# Substitutions in a nanobody against FliS

The target is the flagellar secretion chaperone FliS from Pseudomonadota.

Target sequence: MLGYAKSSNLAAYQSAAAHGGVAASDPHRLIVMLLDGALERIATARGCMQRNETAEKARLINRAMSIVGELRNSLDLRNGGQIAANLAELYDYMCRRLLLATTENKVEMLDEVSTLLHEIRSAWLAIAPEGRGR

Starting nanobody, numbered sequentially: QLQLVESGGGLVQAGGSMRLSCAASGTILLYEMGWHRQAPGKQRELVARILAARTDYDDSVKGRFTISRDNTKNTVYLQMNSLKVEDTAVYYCAAVSAFSRSPSGEWDYWGQGTQVTVSS

Predicted structure:
């Protein structure tokens, strides 16, 4: 796993999601779903920002920040090594940029975070679901 | 392949300042970037590194050197102030993916280096 906890947070998330969802049964897919959820909200917030829909923009960015927070909280900082530390720094940076994008109303800051999330998503998809720790 | 090109080196008097630049051939958003130096007869050593907002410096340059980056230009900088003769070295820009599984302290891409000479 790309620096994410194998058992603790992901297992609890999977257990809760299983009561309400069908696709949340494996840790690899759960991370992809979170990345896609953040990307979708940022893309929609971008449009709201351009149309001056301030309340909806703020709501969407806050949800994206919450999803990035869940991605950060899912990291195994004790045993995930340098990759987990690097991802934590990138997620912290993304939250700061999302907050600043809202206050300065600048789409380029949203685009920066989208680029980072897309690159993380691409790296995550390149890892086979069975590739953890073996 | 990420290509790195350093510039900005040259001759400077002790106490002076100099800024080095490292232009990358592509996006550096997911790369940890670093400046290394190699003085004559010594091993190459890490001077500073940056990933997003996280920076780290060798103790010998703390407070005098500042690493920064401009992601829109895919460029990393090293601002060197209060230069000392001991800072004389070839300075190399290096990069490693934030997702690299290589052992800590290994760098995948290197520039060709730029000479910094500090005269007394």

All structures and binding effects are predictions drawn from modelled interfaces, not measurements.

## Step 1. L30Y + F99Y

Where L30Y + F99Y is made, predicted affinity falls far below that of the starting design, the initial baseline. Binder Leu30 lies against target Leu90 and Glu119, and binder Phe99 against target Leu2, Leu87, Ile120 and Ala123. That nonpolar patch may accept a hydroxyl poorly, but the variant cannot be placed reliably.

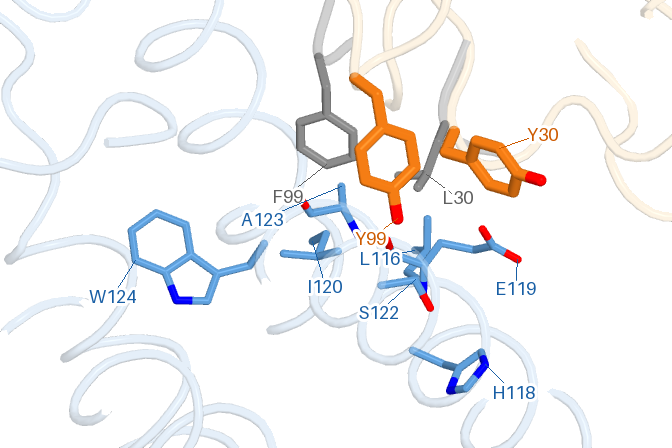
L30Y + F99Y overlaid on the baseline pose, with old side chains gray, new ones orange and target residues, including Glu119, Ile120 and Ala123, blue. The close-ups each come from a single predicted structure, whose polar contacts are dashed; the text goes by what most predictions agree on, which may be fewer bonds.

## Step 2. A53Y + R54F + F99L

After A53Y + R54F + F99L, the binder is predicted to hold the target more loosely than the baseline does. Binder Ala53 grazes target Tyr93 and Arg96, while binder Arg54 meets target Glu89. The new pose is uncertain, but losing a positive charge near glutamate and shrinking Phe99 could both contribute.

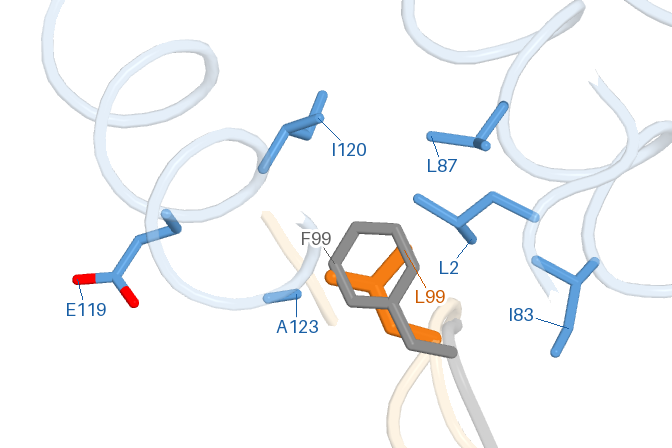
F99L near target Leu2, Leu87 and Ile120.

## Step 3. A52I + A53W + S100I

Introduced into the binder, A52I + A53W + S100I severely compromises computed affinity. Binder Ala52 rests on target Tyr93, and binder Ser100 skims target Ile83. Enlarging two adjacent alanines may crowd the tyrosine, although no dependable structure confirms this.

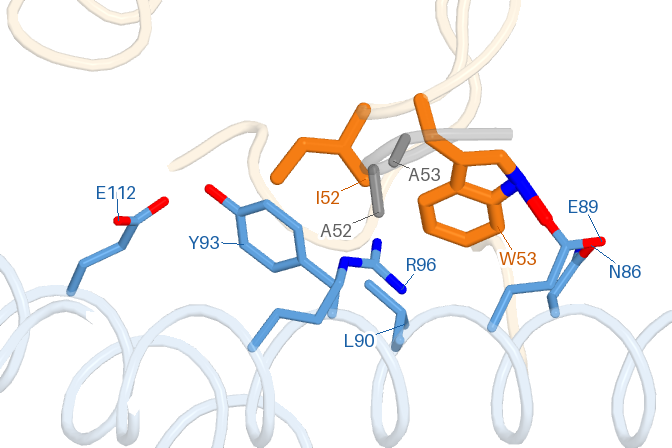
A52I + A53W near target Tyr93 and Arg96.

## Step 4. L51I + R54E + R101T

According to the prediction, the L51I + R54E + R101T variant binds far worse than the baseline. Binder Leu51 contacts target Asn86, and binder Arg101 brushes target Met1, Ile83 and Ile127. The new contacts are unresolved, but repulsion between binder Glu54 and target Glu89 is plausible.

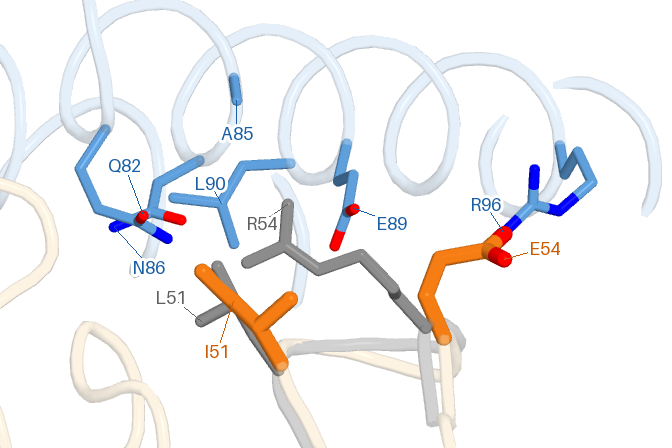
L51I + R54E near target Asn86 and Glu89.

## Step 5. A53Y + F99H

Following A53Y + F99H, modelled binding is greatly reduced. Histidine offers a polar ring to the hydrophobic patch that binder Phe99 occupies, and tyrosine adds bulk near target Tyr93. Either could be costly, though the variant's placement is uncertain.

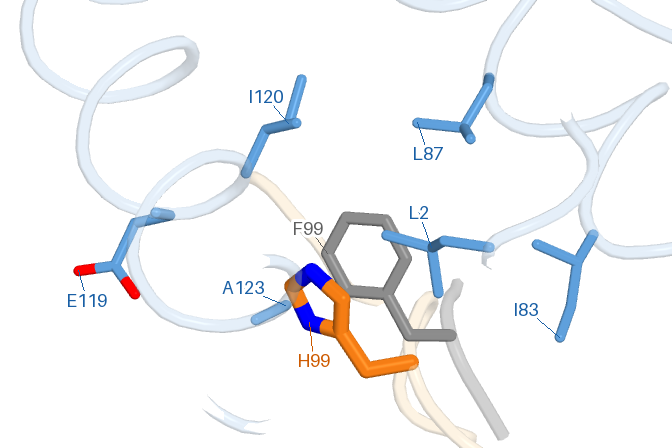
F99H overlaid on the baseline pose near target Leu87, Ile120 and Ala123.

## Step 6. L29I + L51Y

Where L29I + L51Y is made, predicted affinity drops. Binder Leu29 sits against target Thr115 and Leu116, and isoleucine, which branches nearer the backbone, may fit less well. Tyrosine also needs more room beside target Asn86. No reliable model separates these possibilities.

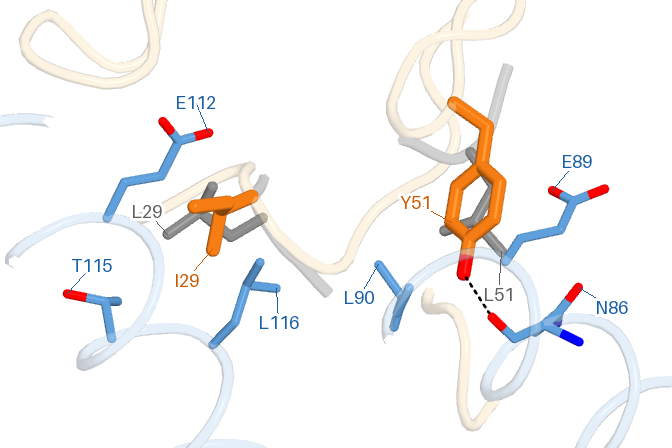
L29I + L51Y near target Asn86, Thr115 and Leu116.

## Step 7. L29V + R54Y + F99L

After L29V + R54Y + F99L, the binder is expected to grip far more loosely than the baseline. Two hydrophobic side chains shrink, and the positive charge beside target Glu89 disappears. Poorer packing is a possible cause, but the new geometry is unknown.

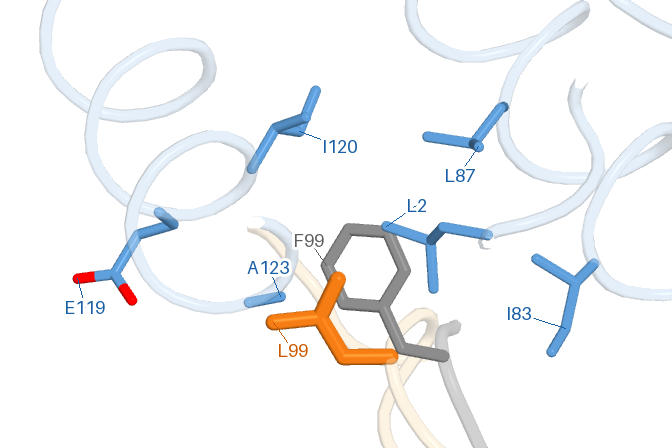
F99L overlaid on the baseline pose near target Leu2, Leu87 and Ile120.

## Step 8. A52G + F99Y

Introducing A52G + F99Y gives a lower computed affinity. Glycine removes the methyl group facing target Tyr93 and may loosen the CDR2 loop, while tyrosine again adds a hydroxyl at a nonpolar contact. Without a trustworthy pose, both explanations are tentative.

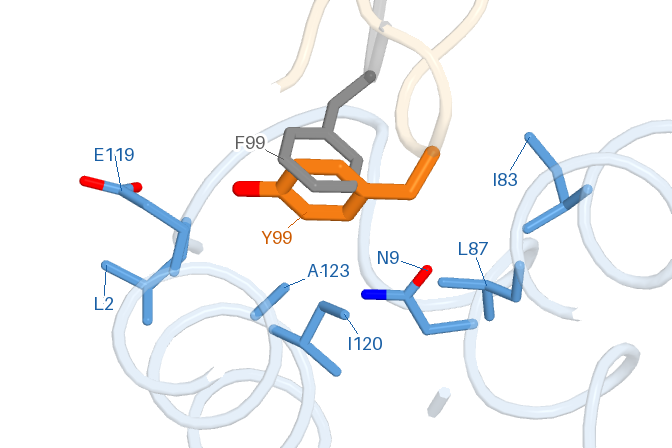
F99Y near target Leu2, Leu87 and Ala123.

## Step 9. A52G + S100M

The A52G + S100M variant is predicted to bind worse than the baseline. Its contacts cannot be assigned. Because binder Ser100 hardly reaches target Ile83, the loss may reflect the missing Ala52 methyl, although the larger methionine could also interfere.

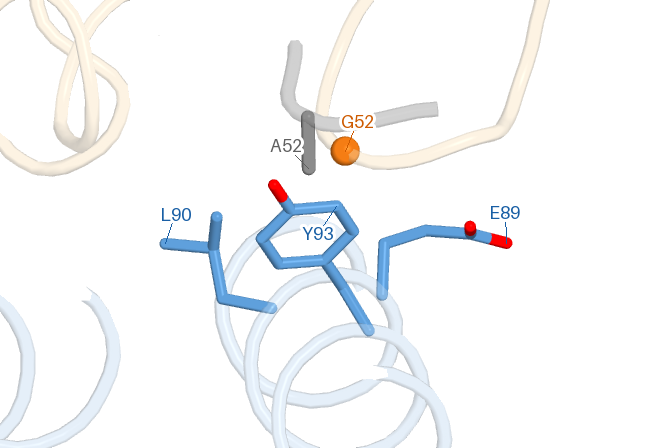
A52G near target Glu89, Leu90 and Tyr93.

## Step 10. L29P + R101Q

Following L29P + R101Q, predicted binding is sharply reduced. Proline replaces the leucine that covers target Thr115 and Leu116 and may distort CDR1. Binder Arg101 has only marginal contacts to lose, but its charge could matter, and the variant's orientation is unresolved.

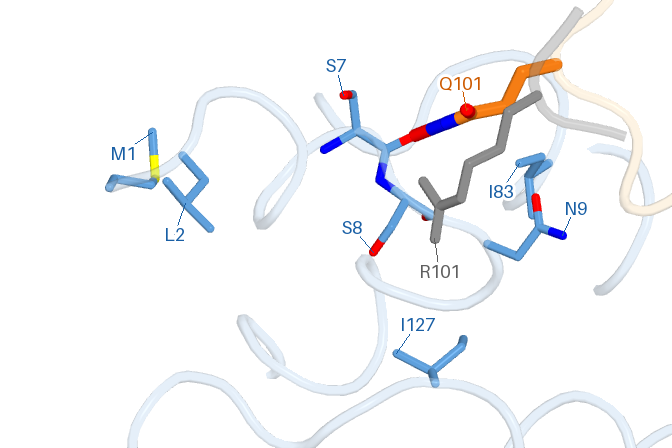
R101Q near target Met1, Ile83 and Ile127.

## Step 11. L29K + L51M + R101T

Where L29K + L51M + R101T is made, modelled affinity falls steeply. Lysine brings a charge to a position facing hydrophobic target Leu116, and methionine adds flexibility beside target Asn86. Burying the charge may be unfavorable, though no reliable pose shows where it goes.

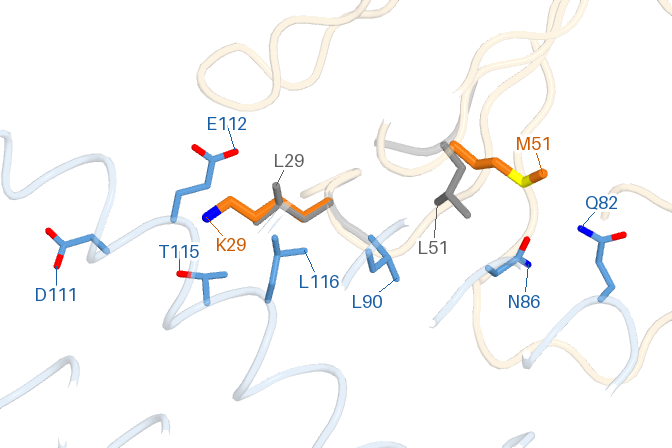
L29K + L51M overlaid on the baseline pose near target Asn86, Thr115 and Leu116.

## Step 12. L30V + R54G + A98V

After L30V + R54G + A98V, the predicted hold is looser than the baseline's. Binder Ala98 hydrogen-bonds to target Asn86 through its backbone, which valine could also do. Glycine, however, leaves no side chain for target Glu89, and binder residue 30 shortens. The new arrangement is too uncertain to identify the cause.

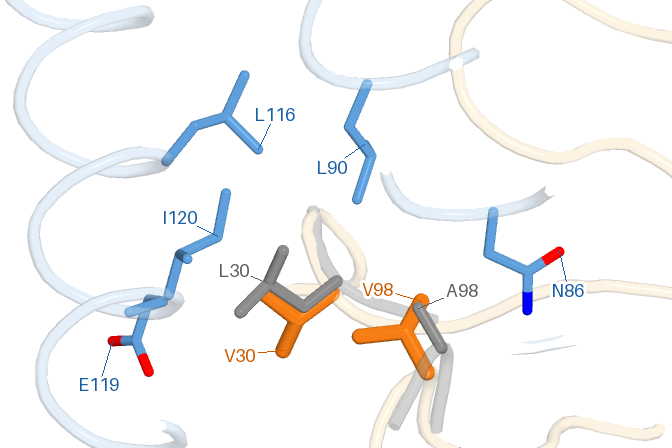
L30V + A98V overlaid on the baseline pose near target Asn86, Leu90 and Glu119.

## Step 13. A98K + F99Y

Introduced together, A98K + F99Y strongly compromise expected affinity. A long, charged side chain replaces the alanine by target Asn86, and the neighboring ring gains a hydroxyl. This stretch of CDR3 may become too polar for the target surface, but its placement is undetermined.

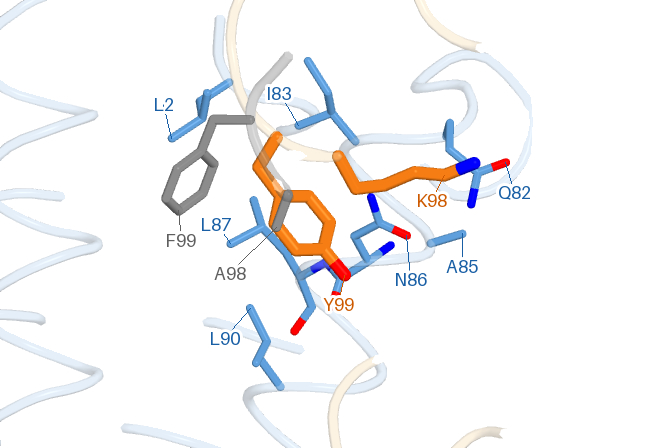
A98K + F99Y overlaid on the baseline pose near target Asn86, Leu87 and Leu90.

## Step 14. L51I + F99R

According to the prediction, L51I + F99R binds far worse than the baseline, which is still the starting design. Charged arginine is probably a poor replacement for phenylalanine against target Leu87 and Ile120. No dependable complex emerges, and a contribution from L51I remains possible.

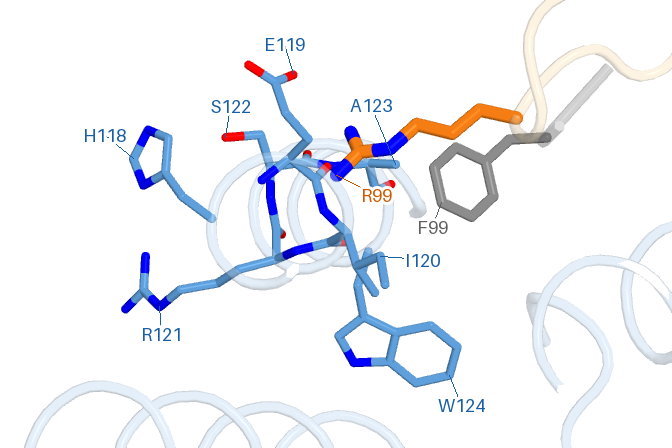
F99R overlaid on the baseline pose near target Glu119, Ile120 and Ala123.

## Step 15. L30T + R54K + A98V

Following L30T + R54K + A98V, predicted binding is greatly enhanced, and the variant becomes the baseline. Binder Thr30 keeps the contact with target Glu119 but gives up Leu90. Binder Val98 retains the backbone hydrogen bond to target Asn86 and adds packing against Asn86 and Leu90. Binder Lys54 lies against target Glu89, as arginine did, and also forms a salt bridge with it.

Valine thus appears to take over Leu90 while the more polar threonine faces a glutamate. A98V also occurs in the unfavorable step 12, so any benefit from it either depends on its partners or can be outweighed by them.

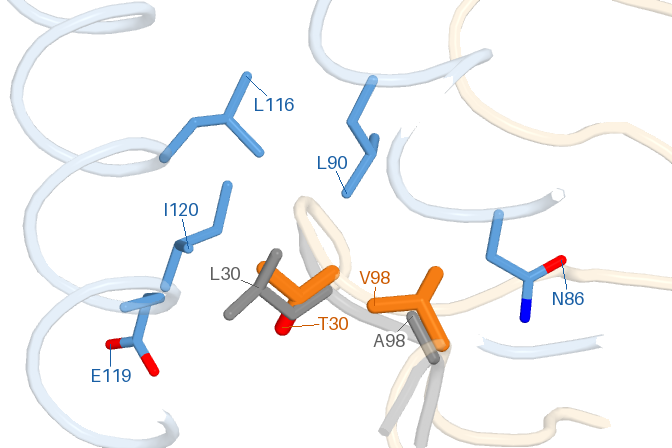
L30T + A98V near target Asn86, Leu90 and Glu119.

## Step 16. E32Y + A53D

Where E32Y + A53D is made, predicted affinity climbs, and both substitutions join the baseline. Binder Glu32 has no persistent target contact, whereas Tyr32 rests against target Asn86 and hydrogen-bonds to it. Binder Asp53 keeps alanine's contact with target Tyr93 and adds a salt bridge to Arg96, while coming close to the like-charged Glu89. Binder Leu51 also shifts from target Asn86 to Leu90. The new interactions seem to outweigh the repulsion, but neither substitution is tested alone.

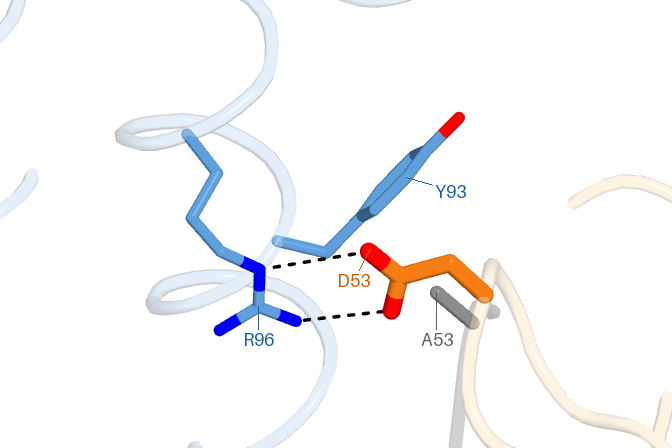
A53D near target Tyr93 and Arg96.

## Step 17. D53Q + F99M

After D53Q + F99M, the binder is predicted to hold on far more loosely, so the baseline stands. Binder Gln53 stays against target Tyr93 and relieves the like-charge contact, but loses the Arg96 salt bridge. Binder Met99 keeps target Leu87, Ile120 and Ala123 but not Leu2. Binder Leu51 regains contact with target Asn86, while binder Tyr32 loses its hydrogen bond there. Both polar and hydrophobic losses probably contribute.

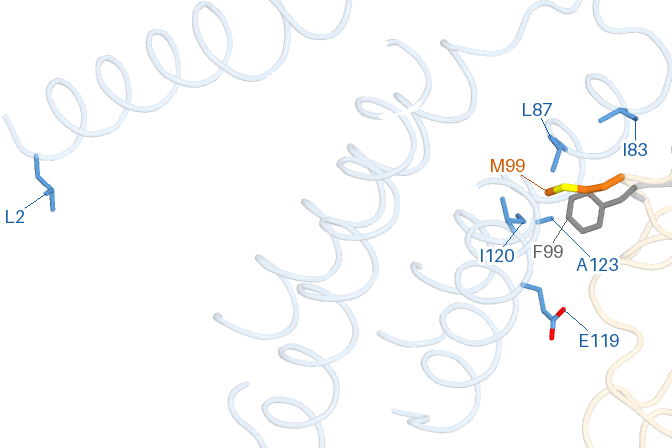
F99M near target Leu2, Leu87, Ile120 and Ala123.

## Step 18. L51H + F99W + S104L

Introduced into the binder, L51H + F99W + S104L gives a much lower computed affinity and is not retained. Binder Trp99 trades target Leu2 for Ile83, and binder Leu104 only grazes target Gln82. Binder His51 and Tyr32 gain hydrogen bonds to target Glu89, which no longer sits against binder Lys54 or close to Asp53. These mixed changes do not explain so large a loss, although tryptophan may fit the patch poorly.

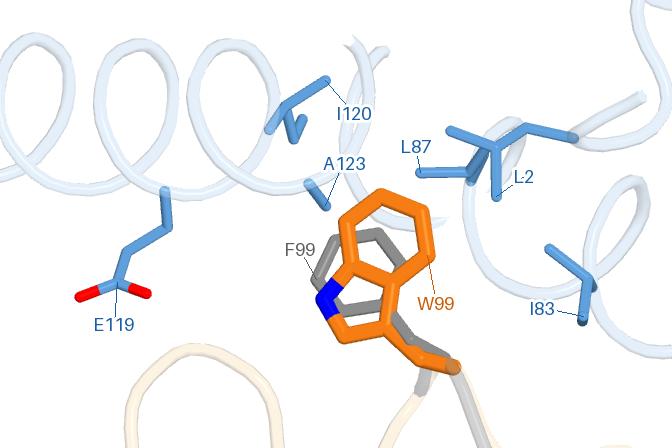
F99W near target Leu2, Ile83, Leu87 and Ile120.

## Final design and target preferences

The best design carries L30T + E32Y + A53D + R54K + A98V and is predicted to bind far better than the start, with a confidently modelled interface.

Final sequence: QLQLVESGGGLVQAGGSMRLSCAASGTILTYYMGWHRQAPGKQRELVARILADKTDYDDSVKGRFTISRDNTKNTVYLQMNSLKVEDTAVYYCAAVSVFSRSPSGEWDYWGQGTQVTVSS

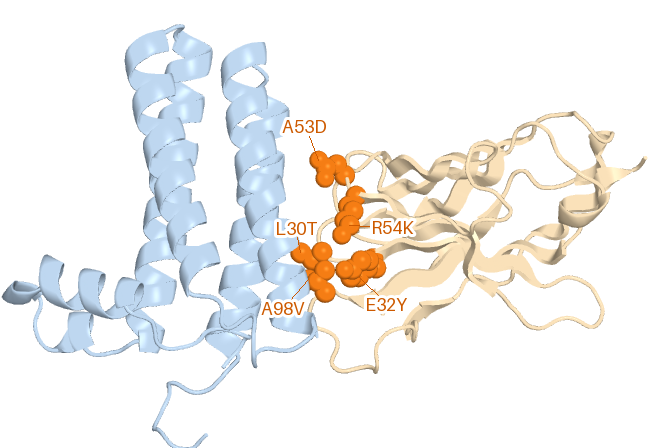
The final complex, with the target pale blue, the binder pale orange and side chains that differ from the start as orange spheres.

The predictions favor hydrophobic packing along the target's helices, supported by polar contacts. Binder Phe99 covers target Leu2, Leu87, Ile120 and Ala123. Binder Val98 and Leu51 share target Leu90, binder Leu29 meets target Glu112, Thr115 and Leu116, and the small binder Ala52 sits against target Tyr93.

Among polar residues, they favor binder Tyr32 at target Asn86, binder Thr30 at target Glu119, an acidic binder Asp53 at target Arg96 and a basic binder Lys54 beside target Glu89, although the final model shows only packing for that last pair. Binder Thr27 also contacts target Glu119, and framework Asn71 hydrogen-bonds to target Glu112.

The predictions disfavor replacing binder Phe99 with smaller, larger or more polar residues, removing the positive charge at position 54, and every tested change to Leu29, Leu51 or Ala52. Because all substitutions occur in combination, these are trends across variants rather than isolated effects.